Reshaping an antibody interface against a Fusobacteriales glutaredoxin domain

The starting design was an antibody Fv set against a largely helical face of a glutaredoxin domain-containing protein from Fusobacteriales. Nothing here was measured; all structures and outcomes were computed.

Target: MPKVYGSMLCPDCIEAKEYFEKVNYKYEFVNITESMQNLKEFLALRDNRREFQEVKKFGYIGIPAILTDDNKIILGDEVLEVK

Starting design: VH: QVQLTESGPGLVAPSQSLSITCTVSGFSLADYYMHWVRQPPGKGLEWLVVILSDGRTKYNSALKSRLSISKDNSKSQVFLKMNSLQTDDTAMYYCARGTRMDYWGQGTTLTVSS VL: DIELTQSPATLSVTPGDSVSLSCRASQSVGIRFHWYQQKSHESPRLLIKYIDTLLSGIPSRFSGSGSGTDFTLSINSVETEDFGMYFCQQTKGRPHTFGGGTKLEIK

Structure prediction before any mutation:
């Protein structure tokens, strides 16, 4: 099952969840502001995956982020293209 | 309270460059997409460009060679630059917030005239 | 680019009438389709997102429908405050194009 890293404090993450539910995209939500374990899981991903290089360069968090079942990272407005 | 305010030069001669600024308050630019959209007098809306919350940019392909967008999160400002202006670039220029553009500024008029 | 064609260009109605505004896309846009209202001397306002989801504060007399390439904005019992321009928008492809607009005016 794809994992979606985000926070309910993030407006883009709220929009993404609304979209996923409208298109019936199945996912596990990892709320990075709800526990330190979730935050550390995300940071391990963010710090080690090259897809986050621009995000880190500009000092942005990089959420919402999708880790797909085939180990791909989807960021930005492309998260609103999944089906 | 969410506010967006565009400011720009008003009148520009053909072949020169446009530089306009959107100043925002009531939210962080790190959390929202920001768009520029223009509307020629008496005509419809034309989407120009977006800067994503993560800093990536996507451009209207027809205008990509003439457009540049950037932002400064600490100043709460988004910047639009457009080169090689022509008279048909005359329009109201709006900035808008969010993936679905839920908040818009009041717009700033650009007139390109010799 | 994905073109959006709105029809009619102008609708003249009496308050109390029910109306439908049409928007056709040159290719399928999925659910990434939205409606805006723009009153005279104002900025556009988002009315409906993702085909049929009304934004908070939008009266229930507005509704959206459609799929694929054909979309409709309906207004049941038009009120005087509803007159103005209506634009459709797609956000499936870039540029995020708008339709040319339908003017809703008093008969």
């Amino acid at each position: 099952m794809p994992k979606v890293y985000g926070s309910m404090l993030c407006p883009d993450c709220i929009e993404a969840k609304e979209y996923f539910e409208k298109v019936n995209y199945k996912y596990e939500f990892v709320n990075i502001t709800e526990s330190m374990q979730n935050l550390k899981e995300f940071l391990a991903l963010r710090d080690n995956r090259r897809e986050f290089q621009e995000v880190k360069k500009f000092g942005y968090i990089g959420i919402p982020a999708i880790l797909t079942d085939d180990n791909k990272i989807i960021l930005g407005d492309e998260v609103l293209e999944v089906k | 309270q969410v506010q967006l305010t565009e400011s720009g030069p008003g009148l520009v001669a053909p072949s020169q460059s446009l530089s306009i600024t959107c100043t925002v308050s009531g939210f962080s630019l790190a959390d929202y997409y920001m768009h520029w959209v223009r509307q020629p007098p008496g005509k419809g809306l034309e989407w120009l460009v977006v800067i994503l919350s993560d800093g990536r940019t996507k451009y209207n392909s027809a205008l990509k060679s003439r457009l540049s967008i950037s932002k400064d999160n600490s100043k709460s400002q988004v910047f639009l630059k457009m080169n090689s202006l022509q008279t048909d670039d005359t329009a109201m220029y709006y900035c808008a917030r969010g993936t679905r553009m839920d908040y818009w500024g009041q717009g700033t008029t650009l007139t390109v005239s010799s | 680019d994905i073109e959006l064609t709105q029809s009619p260009a102008t609708l003249s109605v009496t308050p109390g009438d029910s109306v439908s505004l049409s928007c056709r896309a040159s290719q399928s846009v999925g659910i990434r389709f939205h409606w805006y209202q723009q009153k005279s001397h104002e900025s556009p306002r988002l009315l409906i997102k993702y085909i049929d989801t009304l934004l908070s504060g939008i009266p229930s007399r507005f509704s959206g429908s459609g799929s694929g390439t054909d979309f409709t904005l309906s207004i049941n019992s038009v009120e005087t405050e509803d007159f103005g321009m209506y634009f459709c928008q797609q956000t499936k492809g870039r540029p995020h194009t708008f339709g040319g607009g339908t003017k809703l005016e008093i008969k």

Numbering is sequential along each chain, with H: and L: marking the binder's heavy and light chains and target residues left unprefixed.

In CDR-H3, H:Thr99 hydrogen-bonded to Glu15, and H:Arg100 formed salt bridges with Glu15 and Glu18. CDR-L2 gathered around Lys22, while H:Tyr32 rested on Pro11, H:Ser53 hydrogen-bonded to Asp12, and L:Arg94 paired with Asp77. This design was the first template, meaning the best design so far, on which each round's swaps were made.

In round 1, predicted binding after L:p.Tyr50Phe + L:p.Asp52Ser was far weaker. In CDR-L2, the tyrosine had lain against Tyr19 and Lys22, and the aspartate had paired with Lys22. The variant could not be placed reliably. Losing the charge pair was a plausible cause, but the tyrosine hydroxyl went too.

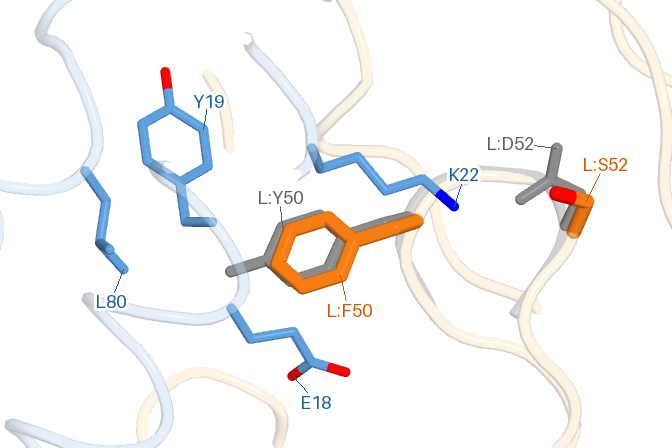
L:p.Tyr50Phe + L:p.Asp52Ser overlaid on the template's pose, with old side chains gray, new ones orange, and target residues, including Tyr19 and Lys22, blue. Each close-up shows one of several predicted models, with close polar atoms joined by dashes; the text follows the consensus of the predictions, so the two can differ.

Computationally, the round 2 binder carrying L:p.Thr53Val bound much less favorably than the template. Valine resembles threonine in shape but lacks the hydroxyl that had hydrogen-bonded to Lys22. No dependable pose emerged, suggesting that polarity mattered here.

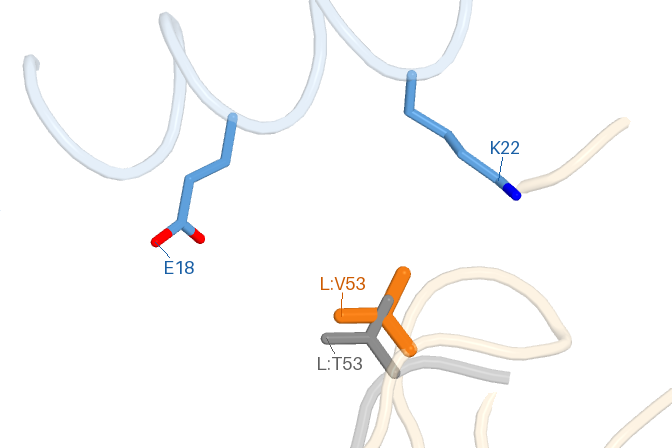
L:p.Thr53Val beside target Glu18 and Lys22.

Carrying H:p.Tyr33Arg + L:p.Ile31Asn, the round 3 binder formed a far weaker modelled interaction. The CDR-H1 tyrosine had only grazed Asp12, Gly76 and Asp77, whereas the CDR-L1 isoleucine had covered Tyr19, Lys22 and Val23. Polar asparagine may have suited that greasy patch poorly, though the pose was uncertain and neither swap was tested alone.

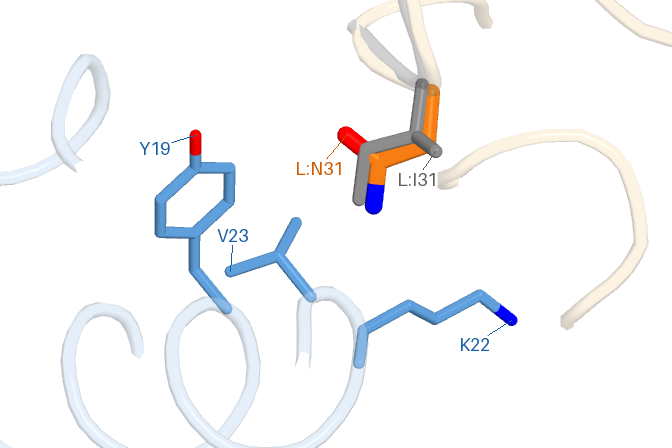
L:p.Ile31Asn overlaid on the template's pose near target Tyr19, Lys22 and Val23.

In round 4, the binding prediction for H:p.Tyr33Lys + L:p.Arg32Trp was essentially no change. Both original residues had merely brushed the target. Lysine now formed a salt bridge with Asp77, while tryptophan lay against Tyr19 and Leu80 and hydrogen-bonded to the Leu80 backbone. These added contacts did not explain the flat result, and the template stayed.

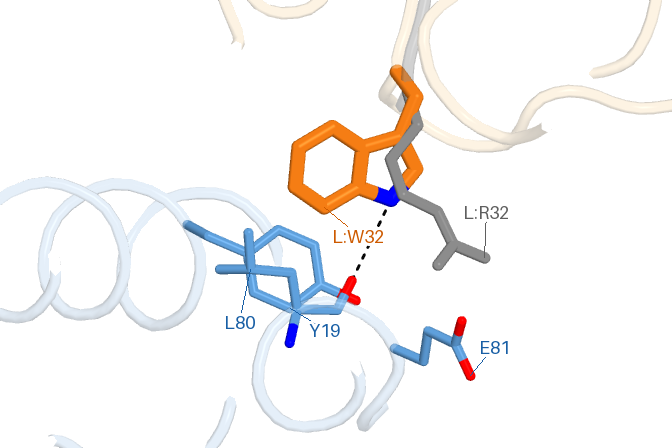
L:p.Arg32Trp with target Tyr19, Leu80 and Glu81.

In round 5, predicted binding after H:p.Lys58Arg + L:p.Ile31Val was far stronger. The CDR-H2 lysine had made no lasting contact, but arginine leaned on Asp77 and formed a salt bridge. Valine kept isoleucine's partners. At Lys22, L:Tyr50 gained a backbone hydrogen bond and L:Thr53 lost its hydrogen bond. The new charge pairing may have helped, but credit belonged to the swaps jointly, and both entered the template.

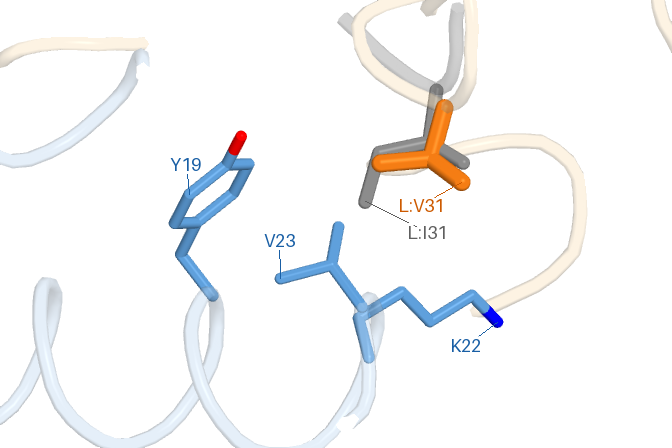
L:p.Ile31Val with target Tyr19, Lys22 and Val23.

Computationally, the round 6 binder carrying L:p.Tyr50Ser + L:p.Asp52Ser bound much less favorably than the new template. Small serines replaced both the ring lying on Tyr19 and Lys22 and the charge partnering Lys22. The variant had no trustworthy pose, consistent with a lost hold on that helix.

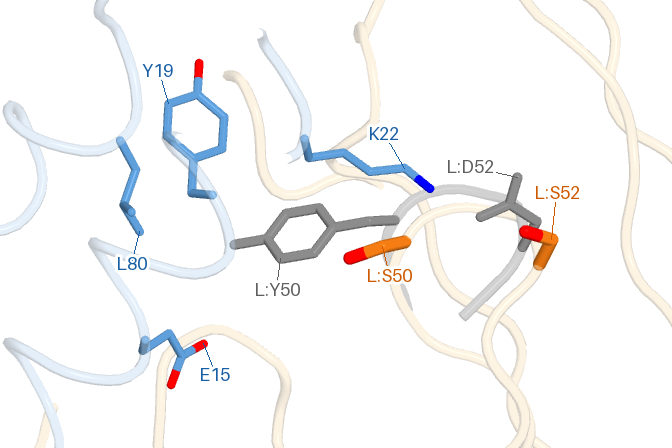
L:p.Tyr50Ser + L:p.Asp52Ser overlaid on the template's pose near target Tyr19 and Lys22.

Carrying H:p.Ser53Thr, the round 7 binder formed a far weaker predicted interaction. Serine in CDR-H2 had hydrogen-bonded to Asp12, which threonine scarcely reached, and framework H:Asn73 lost its hydrogen bond to Tyr60. The added methyl group probably disturbed a close fit.

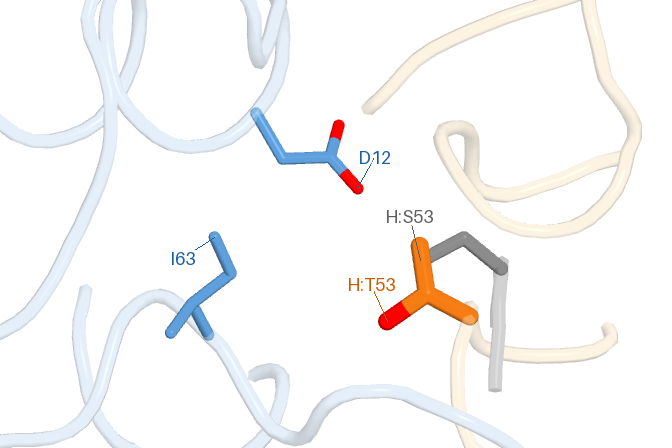
H:p.Ser53Thr beside target Asp12 and Ile63.

In round 8, the binding prediction for H:p.Ser53Glu was a large loss. A longer, negative side chain replaced the hydroxyl that had bonded to Asp12, and no reliable pose resulted. As with threonine, size may have been the problem, here compounded by charge repulsion.

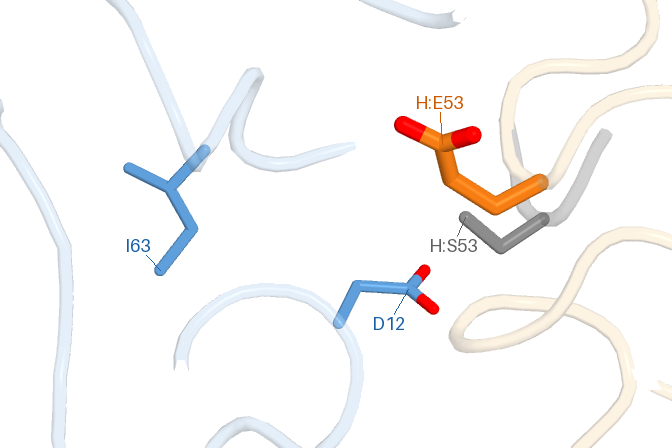
H:p.Ser53Glu beside target Asp12 and Ile63.

In round 9, predicted binding after H:p.Asp54Met was far stronger. Both side chains rested on Tyr60, but flexible, nonpolar methionine likely suited the aromatic ring better. Nearby H:Arg56 also gained a salt bridge with Glu54, perhaps helped by removal of the negative charge. The swap joined the template.

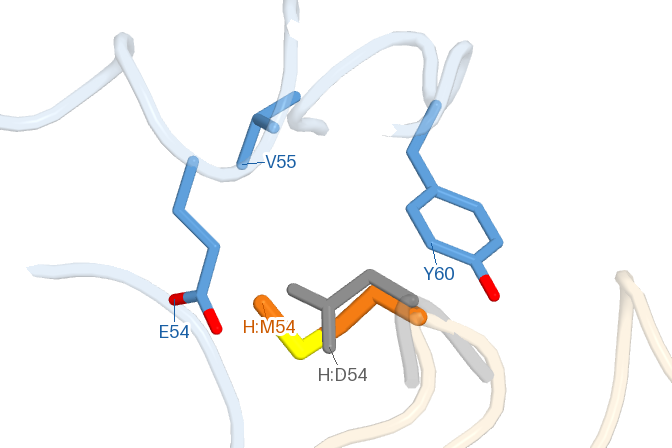
H:p.Asp54Met with target Glu54, Val55 and Tyr60.

Computationally, the round 10 binder carrying H:p.Arg56Gly + H:p.Arg58Ser bound much less favorably than the template. The arginines had paired with Glu54 and Asp77, respectively. Without them the placement was uncertain, suggesting that CDR-H2 relied on long, positive side chains to reach these acids.

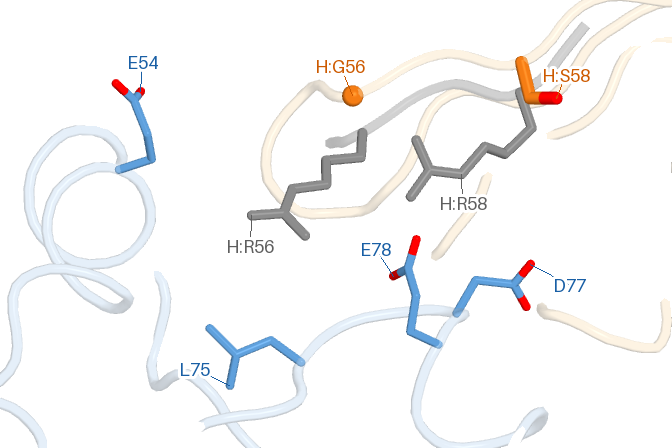
H:p.Arg56Gly + H:p.Arg58Ser near target Glu54, Asp77 and Glu78.

Carrying H:p.Met54Phe + H:p.Arg58Thr, the round 11 binder formed a far weaker modelled interaction. Phenylalanine kept Tyr60 and added Val55 and Gly76, but threonine gave up arginine's bridge to Asp77, and H:Leu52 came away from Gly76 and Asp77. Those losses apparently outweighed any benefit from the ring.

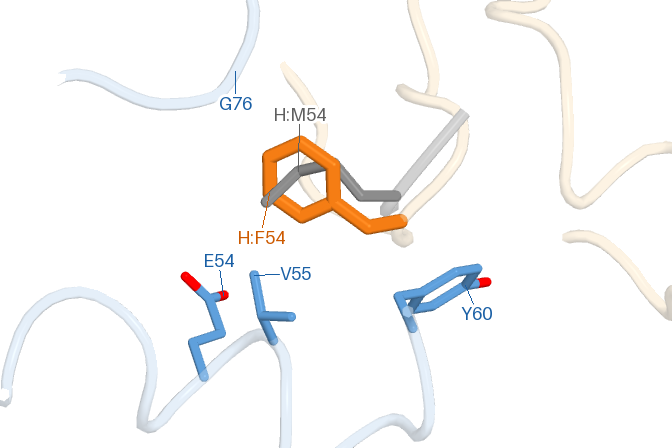
H:p.Met54Phe with target Val55, Tyr60 and Gly76.

In round 12, the binding prediction for L:p.Asp52Gln + L:p.Thr53Gln was a large loss. In this template the aspartate paired with Lys22, and the threonine again hydrogen-bonded to it. The variant could not be positioned with confidence; longer, neutral glutamines were presumably poor substitutes around that lysine.

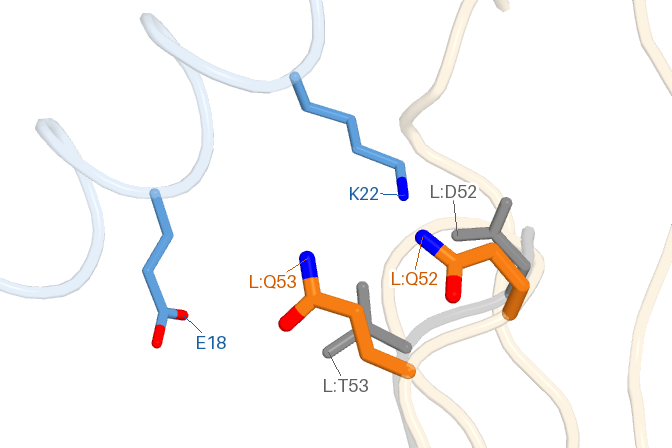
L:p.Asp52Gln + L:p.Thr53Gln overlaid on the template's pose near target Glu18 and Lys22.

In round 13, predicted binding after H:p.Arg58Lys + L:p.His96Pro was far weaker. Lysine bridged to Asp77 and Glu78 but lacked arginine's close packing against Asp77. H:Arg56 gained a bridge to Glu78, and H:Arg100 settled against Glu15. Neither histidine nor proline steadily touched the target, so the contacts explained little. Lost packing or a proline-distorted CDR-L3 could have been responsible.

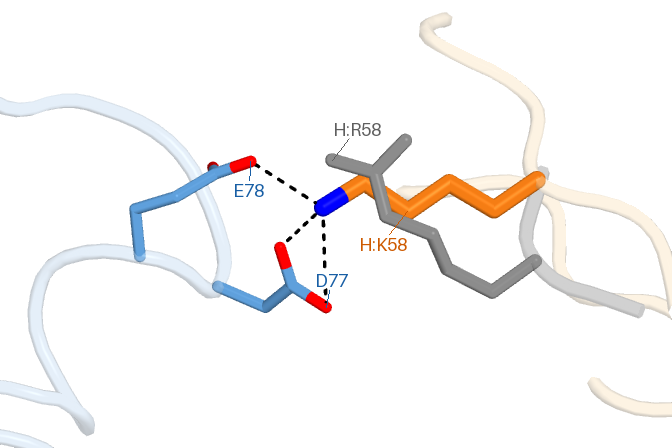
H:p.Arg58Lys beside target Asp77 and Glu78.

Computationally, the round 14 binder carrying H:p.Thr99Glu + L:p.Tyr50Phe bound less favorably than the template. Glutamate kept the Leu80 contact that threonine had by then acquired and made a backbone hydrogen bond with Glu15, but brought like charges together there. Phenylalanine stayed on Tyr19 and Lys22 and touched Glu18, yet lost tyrosine's hydrogen bond and packing with Glu15. Either disturbance around Glu15 could have hurt.

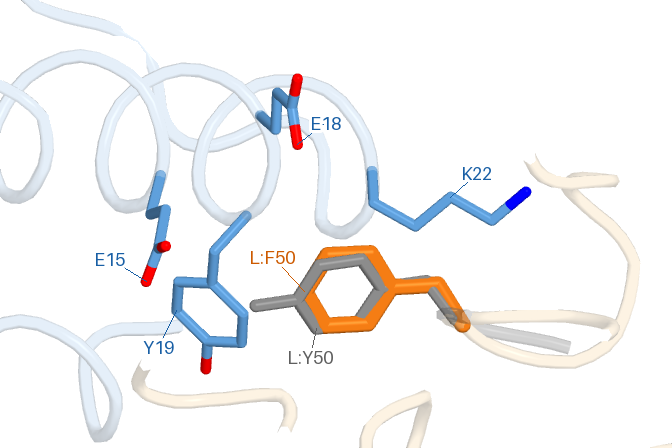
L:p.Tyr50Phe with target Glu15, Glu18, Tyr19 and Lys22.

Carrying H:p.Thr99Ile + L:p.Arg32Leu, the round 15 binder formed a stronger predicted interaction. Isoleucine extended threonine's packing from Leu80 to Asp12 and Glu15. Leucine stayed on Tyr19 but dropped arginine's hydrogen bond to the Leu80 backbone, while H:Arg100 traded its Glu15 salt bridge for packing. A closer nonpolar fit may have repaid the polar losses. Both swaps entered the template.

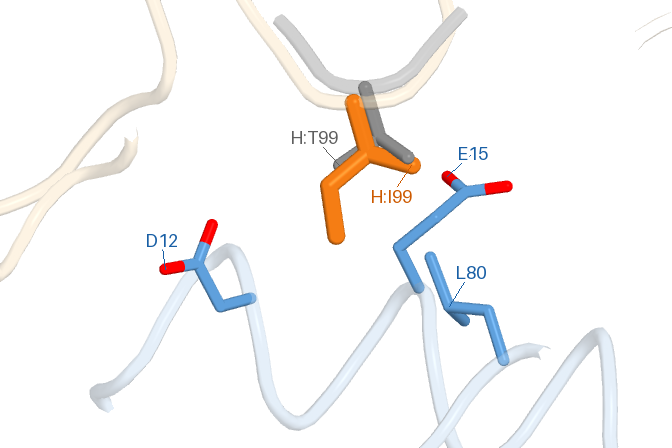
H:p.Thr99Ile with target Asp12, Glu15 and Leu80.

In round 16, the binding prediction for H:p.Gly55Leu + L:p.Leu32Tyr was a large loss. Glycine had made no stable contact, leucine had rested on Tyr19, and the variant's pose was unresolved. Since bulky tryptophan had been tolerated at L:32 in an earlier design, strain in CDR-H2 after losing glycine was a reasonable but untested explanation.

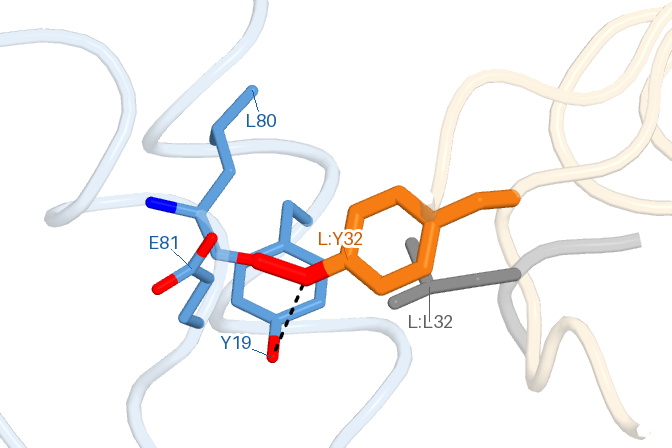
L:p.Leu32Tyr near target Tyr19, Leu80 and Glu81.

In round 17, predicted binding after L:p.Leu32Asn was about the same. Asparagine only skimmed Tyr19, where leucine had packed, suggesting that this contact contributed little. The template kept leucine.

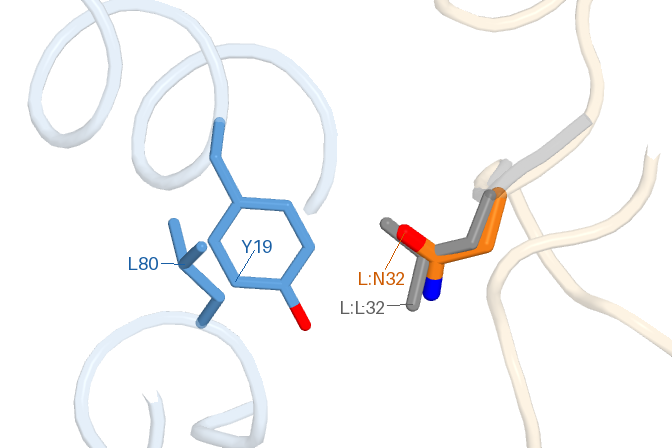
L:p.Leu32Asn near target Tyr19 and Leu80.

The best design overall carried H:p.Asp54Met + H:p.Lys58Arg + H:p.Thr99Ile + L:p.Ile31Val + L:p.Arg32Leu. Its interface was confidently modelled, and its predicted binding was far stronger than at the start.

Final design: VH: QVQLTESGPGLVAPSQSLSITCTVSGFSLADYYMHWVRQPPGKGLEWLVVILSMGRTRYNSALKSRLSISKDNSKSQVFLKMNSLQTDDTAMYYCARGIRMDYWGQGTTLTVSS VL: DIELTQSPATLSVTPGDSVSLSCRASQSVGVLFHWYQQKSHESPRLLIKYIDTLLSGIPSRFSGSGSGTDFTLSINSVETEDFGMYFCQQTKGRPHTFGGGTKLEIK

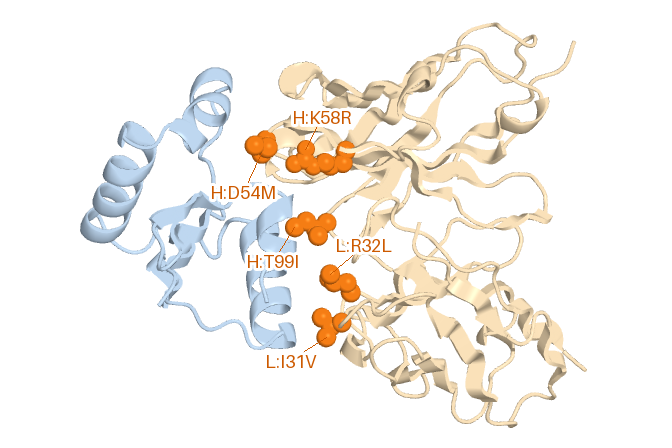
The final complex, with the target pale blue, the binder pale orange, and side chains changed from the start as orange spheres.

On the heavy chain, the predictions favored arginines at H:56 and H:58 facing Glu54 and Asp77, nonpolar methionine at H:54 against Val55 and Tyr60, and small serine at H:53 for Asp12. As parts of paired swaps, they also favored isoleucine at H:99 against Asp12, Glu15 and Leu80, and valine at L:31 by Val23. Around Lys22 they preferred aromatic L:Tyr50, acidic L:Asp52 and hydroxyl-bearing L:Thr53, whereas L:32 appeared permissive. The changes they argued against were enlarging H:Ser53, removing the CDR-H2 arginines, stripping Lys22 of polar partners and, more tentatively, placing an acid beside Glu15 or replacing H:Gly55.